The binder covered a largely helical surface of TsaB, a protein of tRNA threonylcarbamoyladenosine biosynthesis. Nonpolar side chains and helical glycines made up much of this surface, with charged and polar residues around them. The binder was a 69-residue minibinder with three helices. All complexes were modelled, so the structures and binding outcomes below are predictions, not measurements.

Target sequence: MSTRILAIDTATEACSVALYNTASSDKAGETLAYFELCAREHTQRILPMVEQILAQAGLALNQLDALAFGRGPGSFTGVRIGIGIAQGLAFGAELPLLPISTLQTMAQGAYRETGAERVLAAIDARMGEVYWGQFTRESAGVWAGEATEVVIKPEQLVEREATYEGRWATVGTGWQTYPQLLGSTAAELVSGNILLPHAEDMLPLALAAWERGVRVRAEQAEPTYLRNEVTWKKLPGR

Starting binder sequence: EDELDEFRQAFENQLETLSEEDPDFDFESFAKLVNRVVSRHFKPGDDEDNSDKFYRRRLEAFKKFLKEL

This is the structural model for those sequences.
Amino acid sequence: MSTRILAIDTATEACSVALYNTASSDKAGETLAYFELCAREHTQRILPMVEQILAQAGLALNQLDALAFGRGPGSFTGVRIGIGIAQGLAFGAELPLLPISTLQTMAQGAYRETGAERVLAAIDARMGEVYWGQFTRESAGVWAGEATEVVIKPEQLVEREATYEGRWATVGTGWQTYPQLLGSTAAELVSGNILLPHAEDMLPLALAAWERGVRVRAEQAEPTYLRNEVTWKKLPGR
Amino acid sequence: EDELDEFRQAFENQLETLSEEDPDFDFESFAKLVNRVVSRHFKPGDDEDNSDKFYRRRLEAFKKFLKEL
Repeated sequence: MSTRILAIDTATEACSVALYNTASSDKAGETLAYFELCAREHTQRILPMVEQILAQAGLALNQLDALAFGRGPGSFTGVRIGIGIAQGLAFGAELPLLPISTLQTMAQGAYRETGAERVLAAIDARMGEVYWGQFTRESAGVWAGEATEVVIKPEQLVEREATYEGRWATVGTGWQTYPQLLGSTAAELVSGNILLPHAEDMLPLALAAWERGVRVRAEQAEPTYLRNEVTWKKLPGR
Repeated sequence: EDELDEFRQAFENQLETLSEEDPDFDFESFAKLVNRVVSRHFKPGDDEDNSDKFYRRRLEAFKKFLKEL
């Protein structure tokens, strides 16, 4: 069965697109991907990148089955640009949307880069906080840990170190911004070799969602708003 | 019509906030780029009478929506 999914991400300072095409047997694999650092140029760069990847694949937009987008958490502006682009493209081409977590995307990236199946993701959320997630790989494109996504202060994470026993890969900018996290946990931390989410790593997540029947209409796409709701609730201990 | 109105409301909600948070955001340029990509990369289906009328009608509705914003 052929499946054609385009993924776009603008949730951080990068622009990336990726295309999964099961009908493309003559290329060096079934995945195409482009990635650029493009801070503050997301609106100028992401659409040309979409055009380029479609041209390389020889596909029209309406020949896709779905469009995956980074639903956050991440840059407020970047996430909304990505959602707006996804909404416009999906409405115009009559495509369903697949919302994909930015934090899970980085966890999937660590798996691709290092084989890591246990990942601690942290994005610098500014104002002394990080967007955080703790992910354990269950199967291809499926990670447990979405319920752990939270905005939290680094010192509160240090207080929870017992929940991170064993070996964990680190991904995301939060580990650079708050290096004290590296030295204050009982867990053995190794680099997952991922700083920013890549649309390439959204594809396994999107395929799993597609197989489970996820279909979001363009008018129903929304970003994840972790800061306002989770900051008021105590995070569960482990 | 109701689908277009729902899409318009959702799209406006996403981008209205963006315009307020980023004064350099140019909504008209954004809309033109999105419209261009859809126009250039849409292949009419054989079962739709292979009609440019259907394609152009949907695209014109989208362009009208964007201009009203």

The starting design could not be placed reliably on the target. Each variant was made from, and compared with, the best design so far, called the incumbent.

## Variant 1: R58M

R58M, in binder helix 3, ranked worse than the start. It replaced a positive side chain with a nonpolar one, but neither design had a dependable pose, so contacts could not explain the difference.

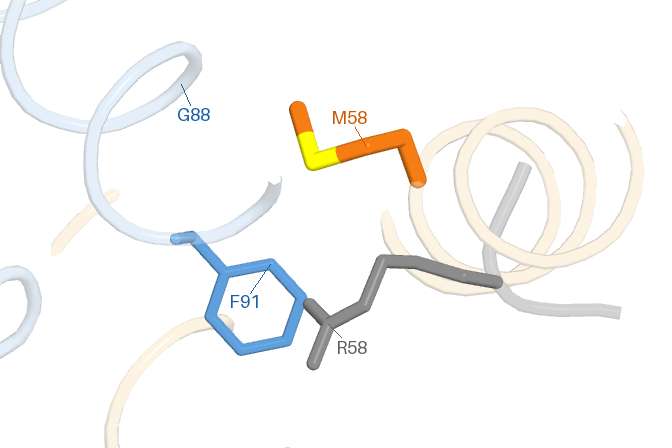
R58M near target G88 and F91, with the old binder laid onto the new pose, the old side chain in gray, the new one in orange and target residues in blue. The close-ups each come from a single predicted structure, whose polar contacts are dashed; the text counts only contacts that most of the models share.

## Variant 2: V38L

With V38L in helix 2, the modelled interface improved. The binder now settled into a defined pose, with its L38 against target L89 and G92. Leucine reaches farther than valine and suits a helix better, and either property may have helped it cover the space beside the glycine. This variant became the incumbent.

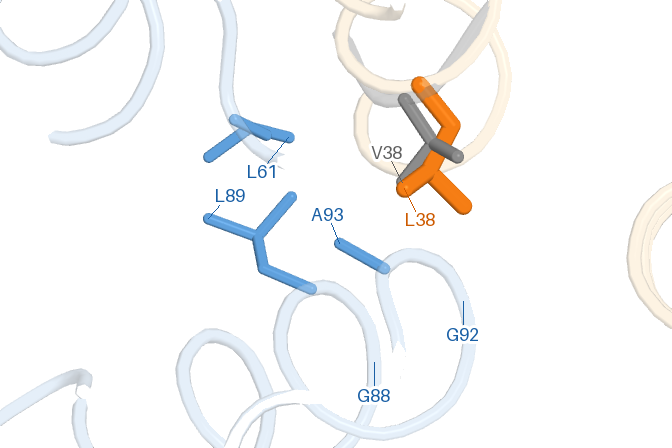
V38L with target L61, G88, L89, G92 and A93.

## Variant 3: E12L, G45T, F62L

Predicted affinity fell when E12L, G45T and F62L were combined, and the pose became uncertain. Binder E12 in helix 1 and G45 in a loop had made no consistent target contact, whereas F62 in helix 3 had rested on target G88 and F91. Losing that aromatic ring was a plausible cause, although it was not tested alone.

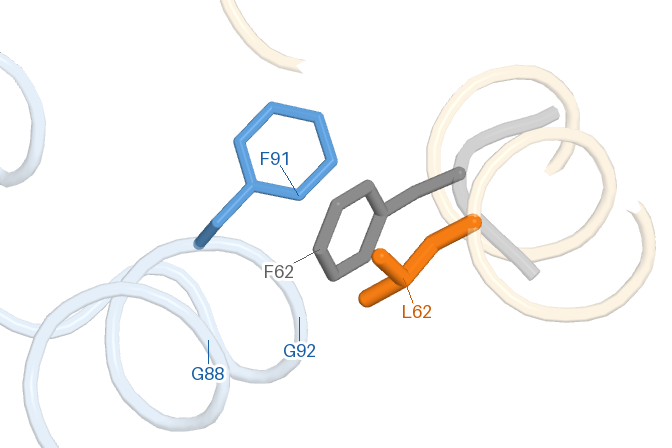
F62L with target G88, F91 and G92.

## Variant 4: L38I

L38I ranked far worse. Leucine had contacted target L89 and G92, but its isomer gave no reliable placement. Isoleucine, like the original valine, branches next to the backbone, which suggested that this helix 2 position depended on leucine's shape as well as its hydrophobicity.

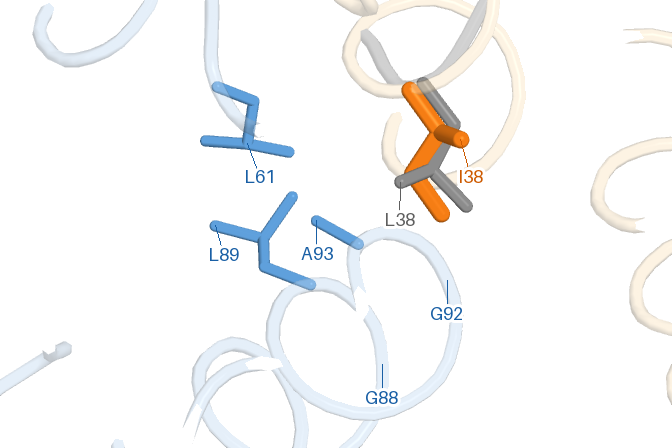
L38I with target L61, G88, L89, G92 and A93.

## Variant 5: A10S

The modelled interface deteriorated with A10S in helix 1. The binder's alanine had lain against target E219, and with serine the pose was no longer well defined. The hydroxyl may have been poorly accommodated, or serine's lower helix propensity may have loosened the helix.

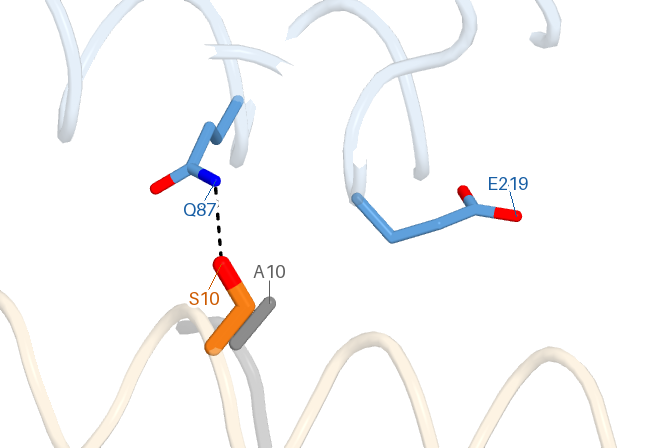
A10S with target Q87 and E219.

## Variant 6: H41Q

H41Q, in the loop after helix 2, lowered predicted affinity and left the placement unresolved. The histidine had hydrogen-bonded to target E51, packed against E51 and L54, and formed a backbone-to-backbone hydrogen bond with L61. Glutamine can also donate hydrogen bonds, so the flat, rigid ring probably mattered too.

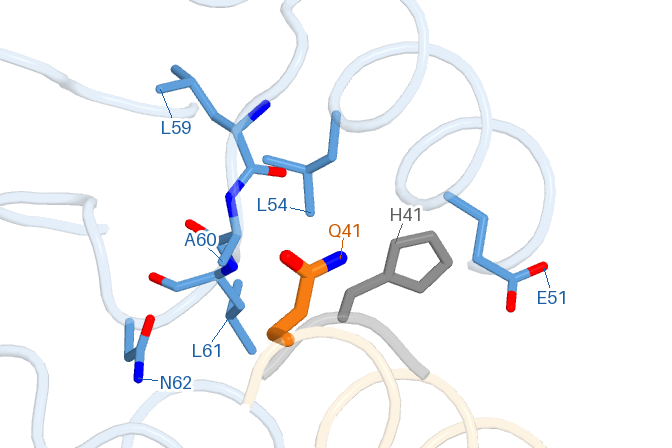
H41Q with target E51, L54, L61 and N62.

## Variant 7: F11L, F30I, V34Y

Together, F11L, F30I and V34Y ranked far worse, with no dependable pose. Binder F11 in helix 1 had covered target G84 and Q87, while in helix 2, F30 had covered G84 and I85 and V34 had met G88. Glycines let a partner approach the backbone closely, so shrinking two rings and enlarging the valine could each have spoiled a tight fit. Their effects were not separated.

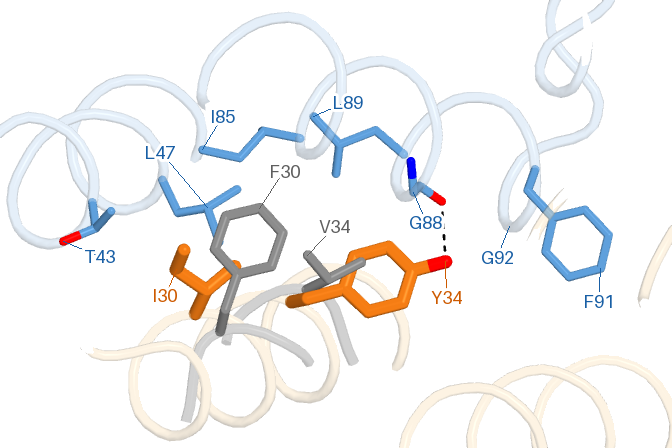
V34Y and F30I with target residues including I85, G88 and L89.

## Variant 8: E6L, E21D, L59I

Predicted affinity fell sharply with E6L, E21D and L59I, and the binder lost its defined position. In helix 1, E6 had formed a salt bridge with target R217 while lying against the like-charged E219, and E21 had touched target F76. Binder L59 in helix 3 had no persistent contact. Leucine at position 6 removed a possible repulsion along with the salt bridge, but no single edit could be blamed.

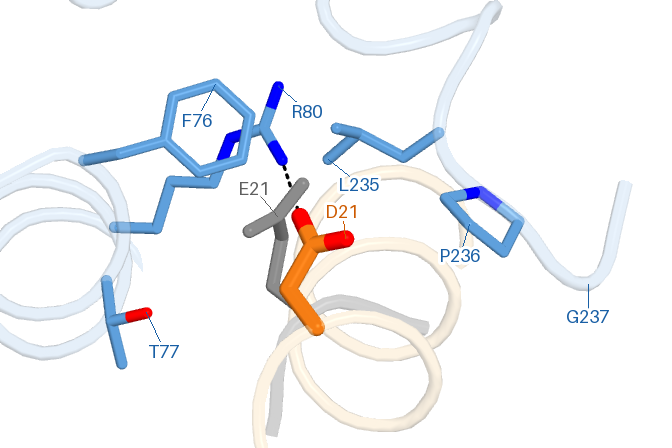
E21D with target residues including F76, T77 and R80.

## Variant 9: E21S, R58K, L59Y

The combination of E21S, R58K and L59Y also ranked far worse and could not be placed reliably. Binder R58 had packed against target F91 and E94, hydrogen-bonded to the F91 backbone and formed a salt bridge with E94. Lysine kept the charge but lacked the broad guanidinium group suited to bridging both partners. Shortening binder E21 beside target F76, or adding a ring at the previously uninvolved position 59, may also have contributed.

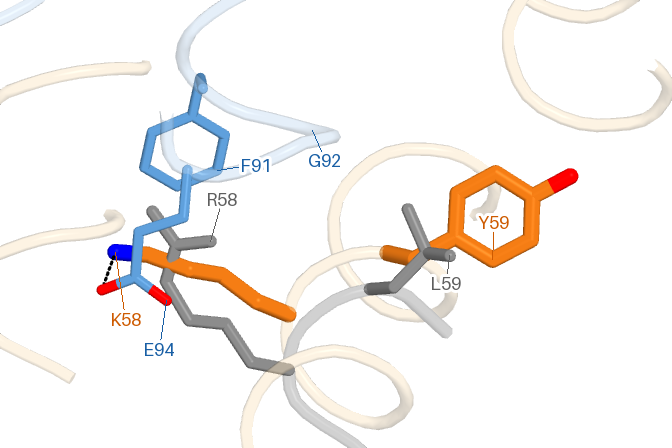
R58K and L59Y with target F91, G92 and E94.

## Variant 10: F7I

F7I in helix 1 caused the modelled interface to deteriorate severely. The phenylalanine had joined target Q87 and F91 on one helix to A218 and E219 on another. Isoleucine gave no settled pose, probably because a shorter, branched side chain could not span that gap.

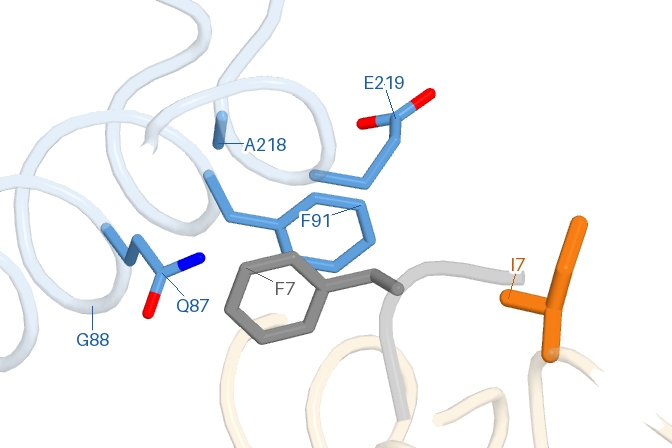
F7I with target Q87, G88, F91, A218 and E219, with the variant laid onto the earlier design's pose.

## Variant 11: E21N, F27N, Y55R

With E21N, F27N and Y55R, predicted affinity rose substantially. In helix 3, binder R55 packed against target E94 and formed a salt bridge with it, where tyrosine had made no steady contact. Binder N21 kept the contact with target F76, and position 27 in helix 2 had no lasting contact before or after. Elsewhere, binder Q14 now reached target R80, and binder F30 reached T43. The added charge pairing was an attractive explanation, but the gain belonged to the edits as a set. All three were carried forward.

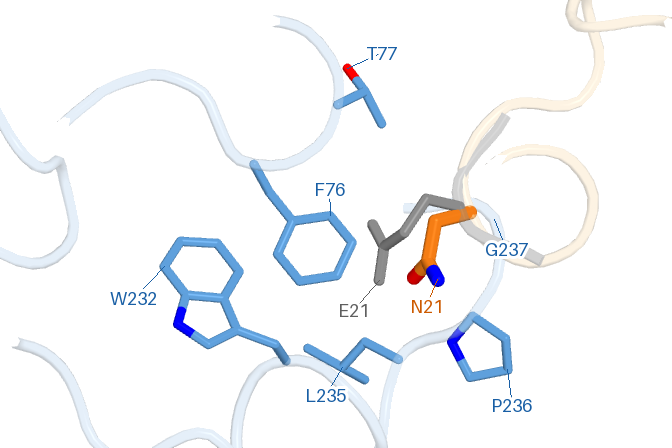
E21N with target residues including F76 and T77.

## Variant 12: L18I

L18I in helix 1 ranked better and became the incumbent. Leucine had touched target T77, R80 and I81, whereas isoleucine kept R80 and I81 but gave up T77. Binder F25 gained a contact with target T43, and binder K43 with target Q63. The change in branching may have let the binder seat better overall, despite the local loss.

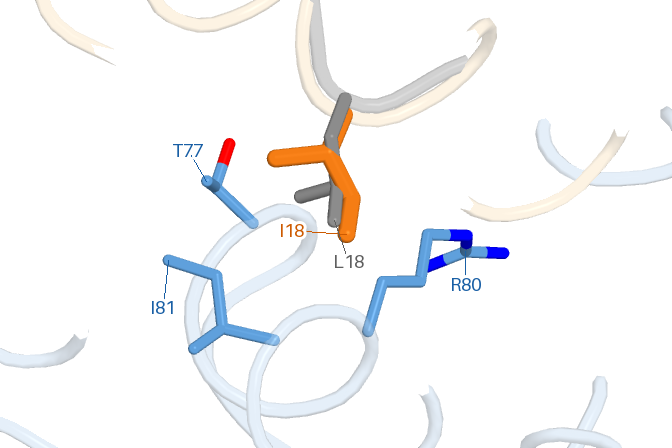
L18I with target T77, R80 and I81.

## Variant 13: V37F

Predicted affinity dropped with V37F in helix 2. Phenylalanine retained valine's contacts with target L47, E51, L61 and L89 and added V50. However, binder R36 lost its salt bridge with target E51, and binder F11 no longer touched G88. The ring seemed to gain local packing at the expense of the surrounding fit.

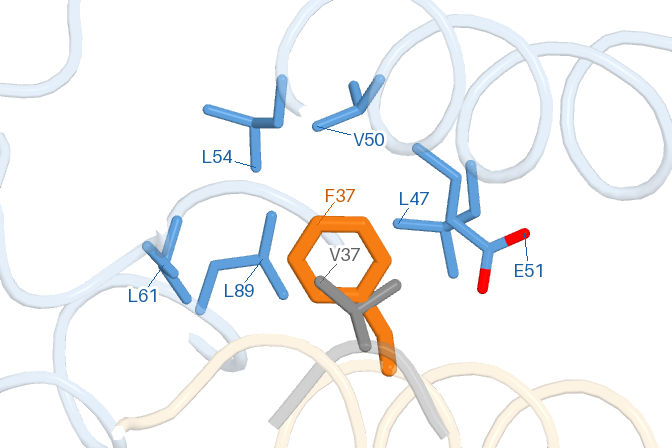
V37F with target L47, V50, E51, L54, L61 and L89.

## Variant 14: I18T, V37Y, F62Y

The modelled interface deteriorated greatly under I18T, V37Y and F62Y, leaving no trustworthy pose. Each edit put a hydroxyl into a packing position. Binder I18 had lain against target R80 and I81, V37 against L47, E51, L61 and L89, and F62 against G88, F91 and G92. Burying polar groups may have been costly, and bulk at position 37 had already fared poorly, but the individual contributions were unknown.

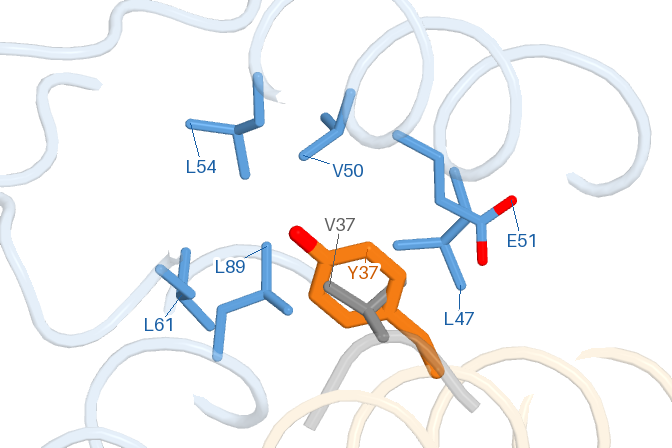
V37Y with target L47, V50, E51, L54, L61 and L89.

## Variant 15: F30W

F30W in helix 2 ranked far worse. Tryptophan touched the same target residues as phenylalanine: T43, G84 and I85. Binder D24 lost its salt bridge with target R40, however, and binder K43 lost its contact with Q63. The larger ring may have nudged the binder out of place, though the contacts only partly explained so large a drop.

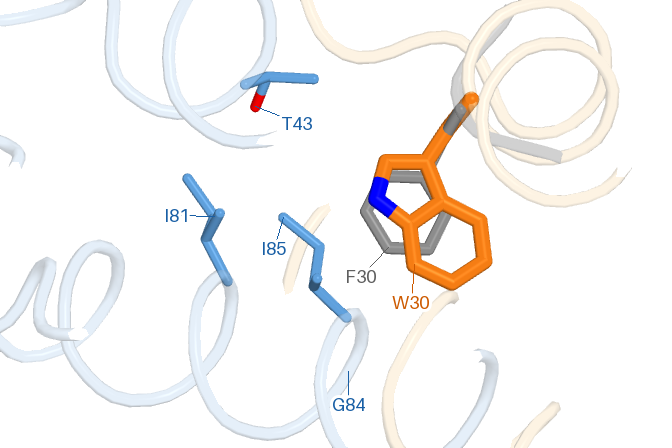
F30W with target T43, I81, G84 and I85.

## Variant 16: Q14I, D22Y, D24E

Q14I, D22Y and D24E brought a steep fall in predicted affinity. Binder Q14 in helix 1 had packed against target R80. In the following loop, D22 had grazed target T77 and I81, and D24 had formed a salt bridge with R40. None of the replacements held a consistent contact, even though E24 kept its charge. The pose shifted, separating binder L4 from target F91, F7 from Q87, and E6 from the like-charged E219. Which edit drove the shift was unresolved.

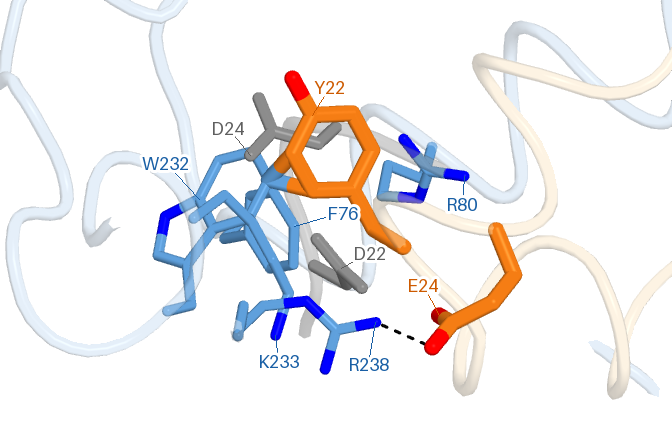
D22Y and D24E with target residues including F76 and R80, with the old binder laid onto the new pose.

## Final design and target preferences

The best design was variant 12, carrying L18I, E21N, F27N, V38L and Y55R. It ranked far better than the start and had a confidently modelled interface.

Final binder sequence: EDELDEFRQAFENQLETISENDPDFDNESFAKLVNRVLSRHFKPGDDEDNSDKFRRRRLEAFKKFLKEL

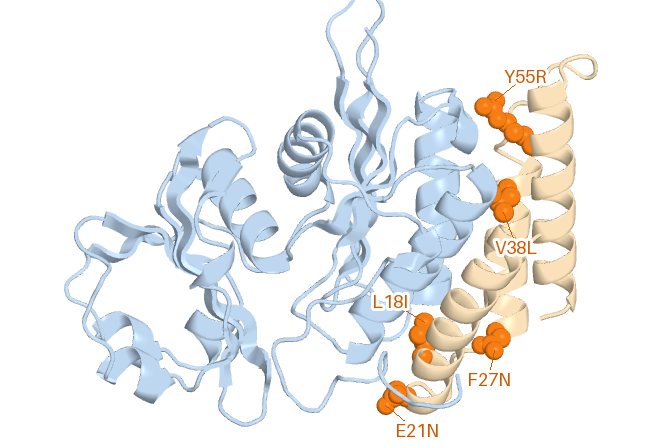
The final complex, with the target in pale blue, the binder in pale orange and side chains that differ from the start as orange spheres.

The predictions favored closely fitted nonpolar side chains over the target helix bearing G84, G88, F91 and G92. Single edits supported binder phenylalanines at 7 and 30, leucine at 38, alanine at 10, isoleucine at 18 beside target R80 and I81, and a compact valine at 37 against the target's leucine cluster. Binder F11, V34 and F62 also covered the central helix, but were changed only in combinations.

Around this core, the models favored binder H41 at target E51 and L54. The best design also paired binder R55 and R58 with target E94, R36 with E51, and D24 with R40, although these salt bridges were not tested individually in a defined pose.

The predictions argued against larger rings at binder positions 30 and 37, branching next to the backbone at 7 and 38, serine at 10 and glutamine at 41. Less certainly, they also disfavored hydroxyls in the packed core.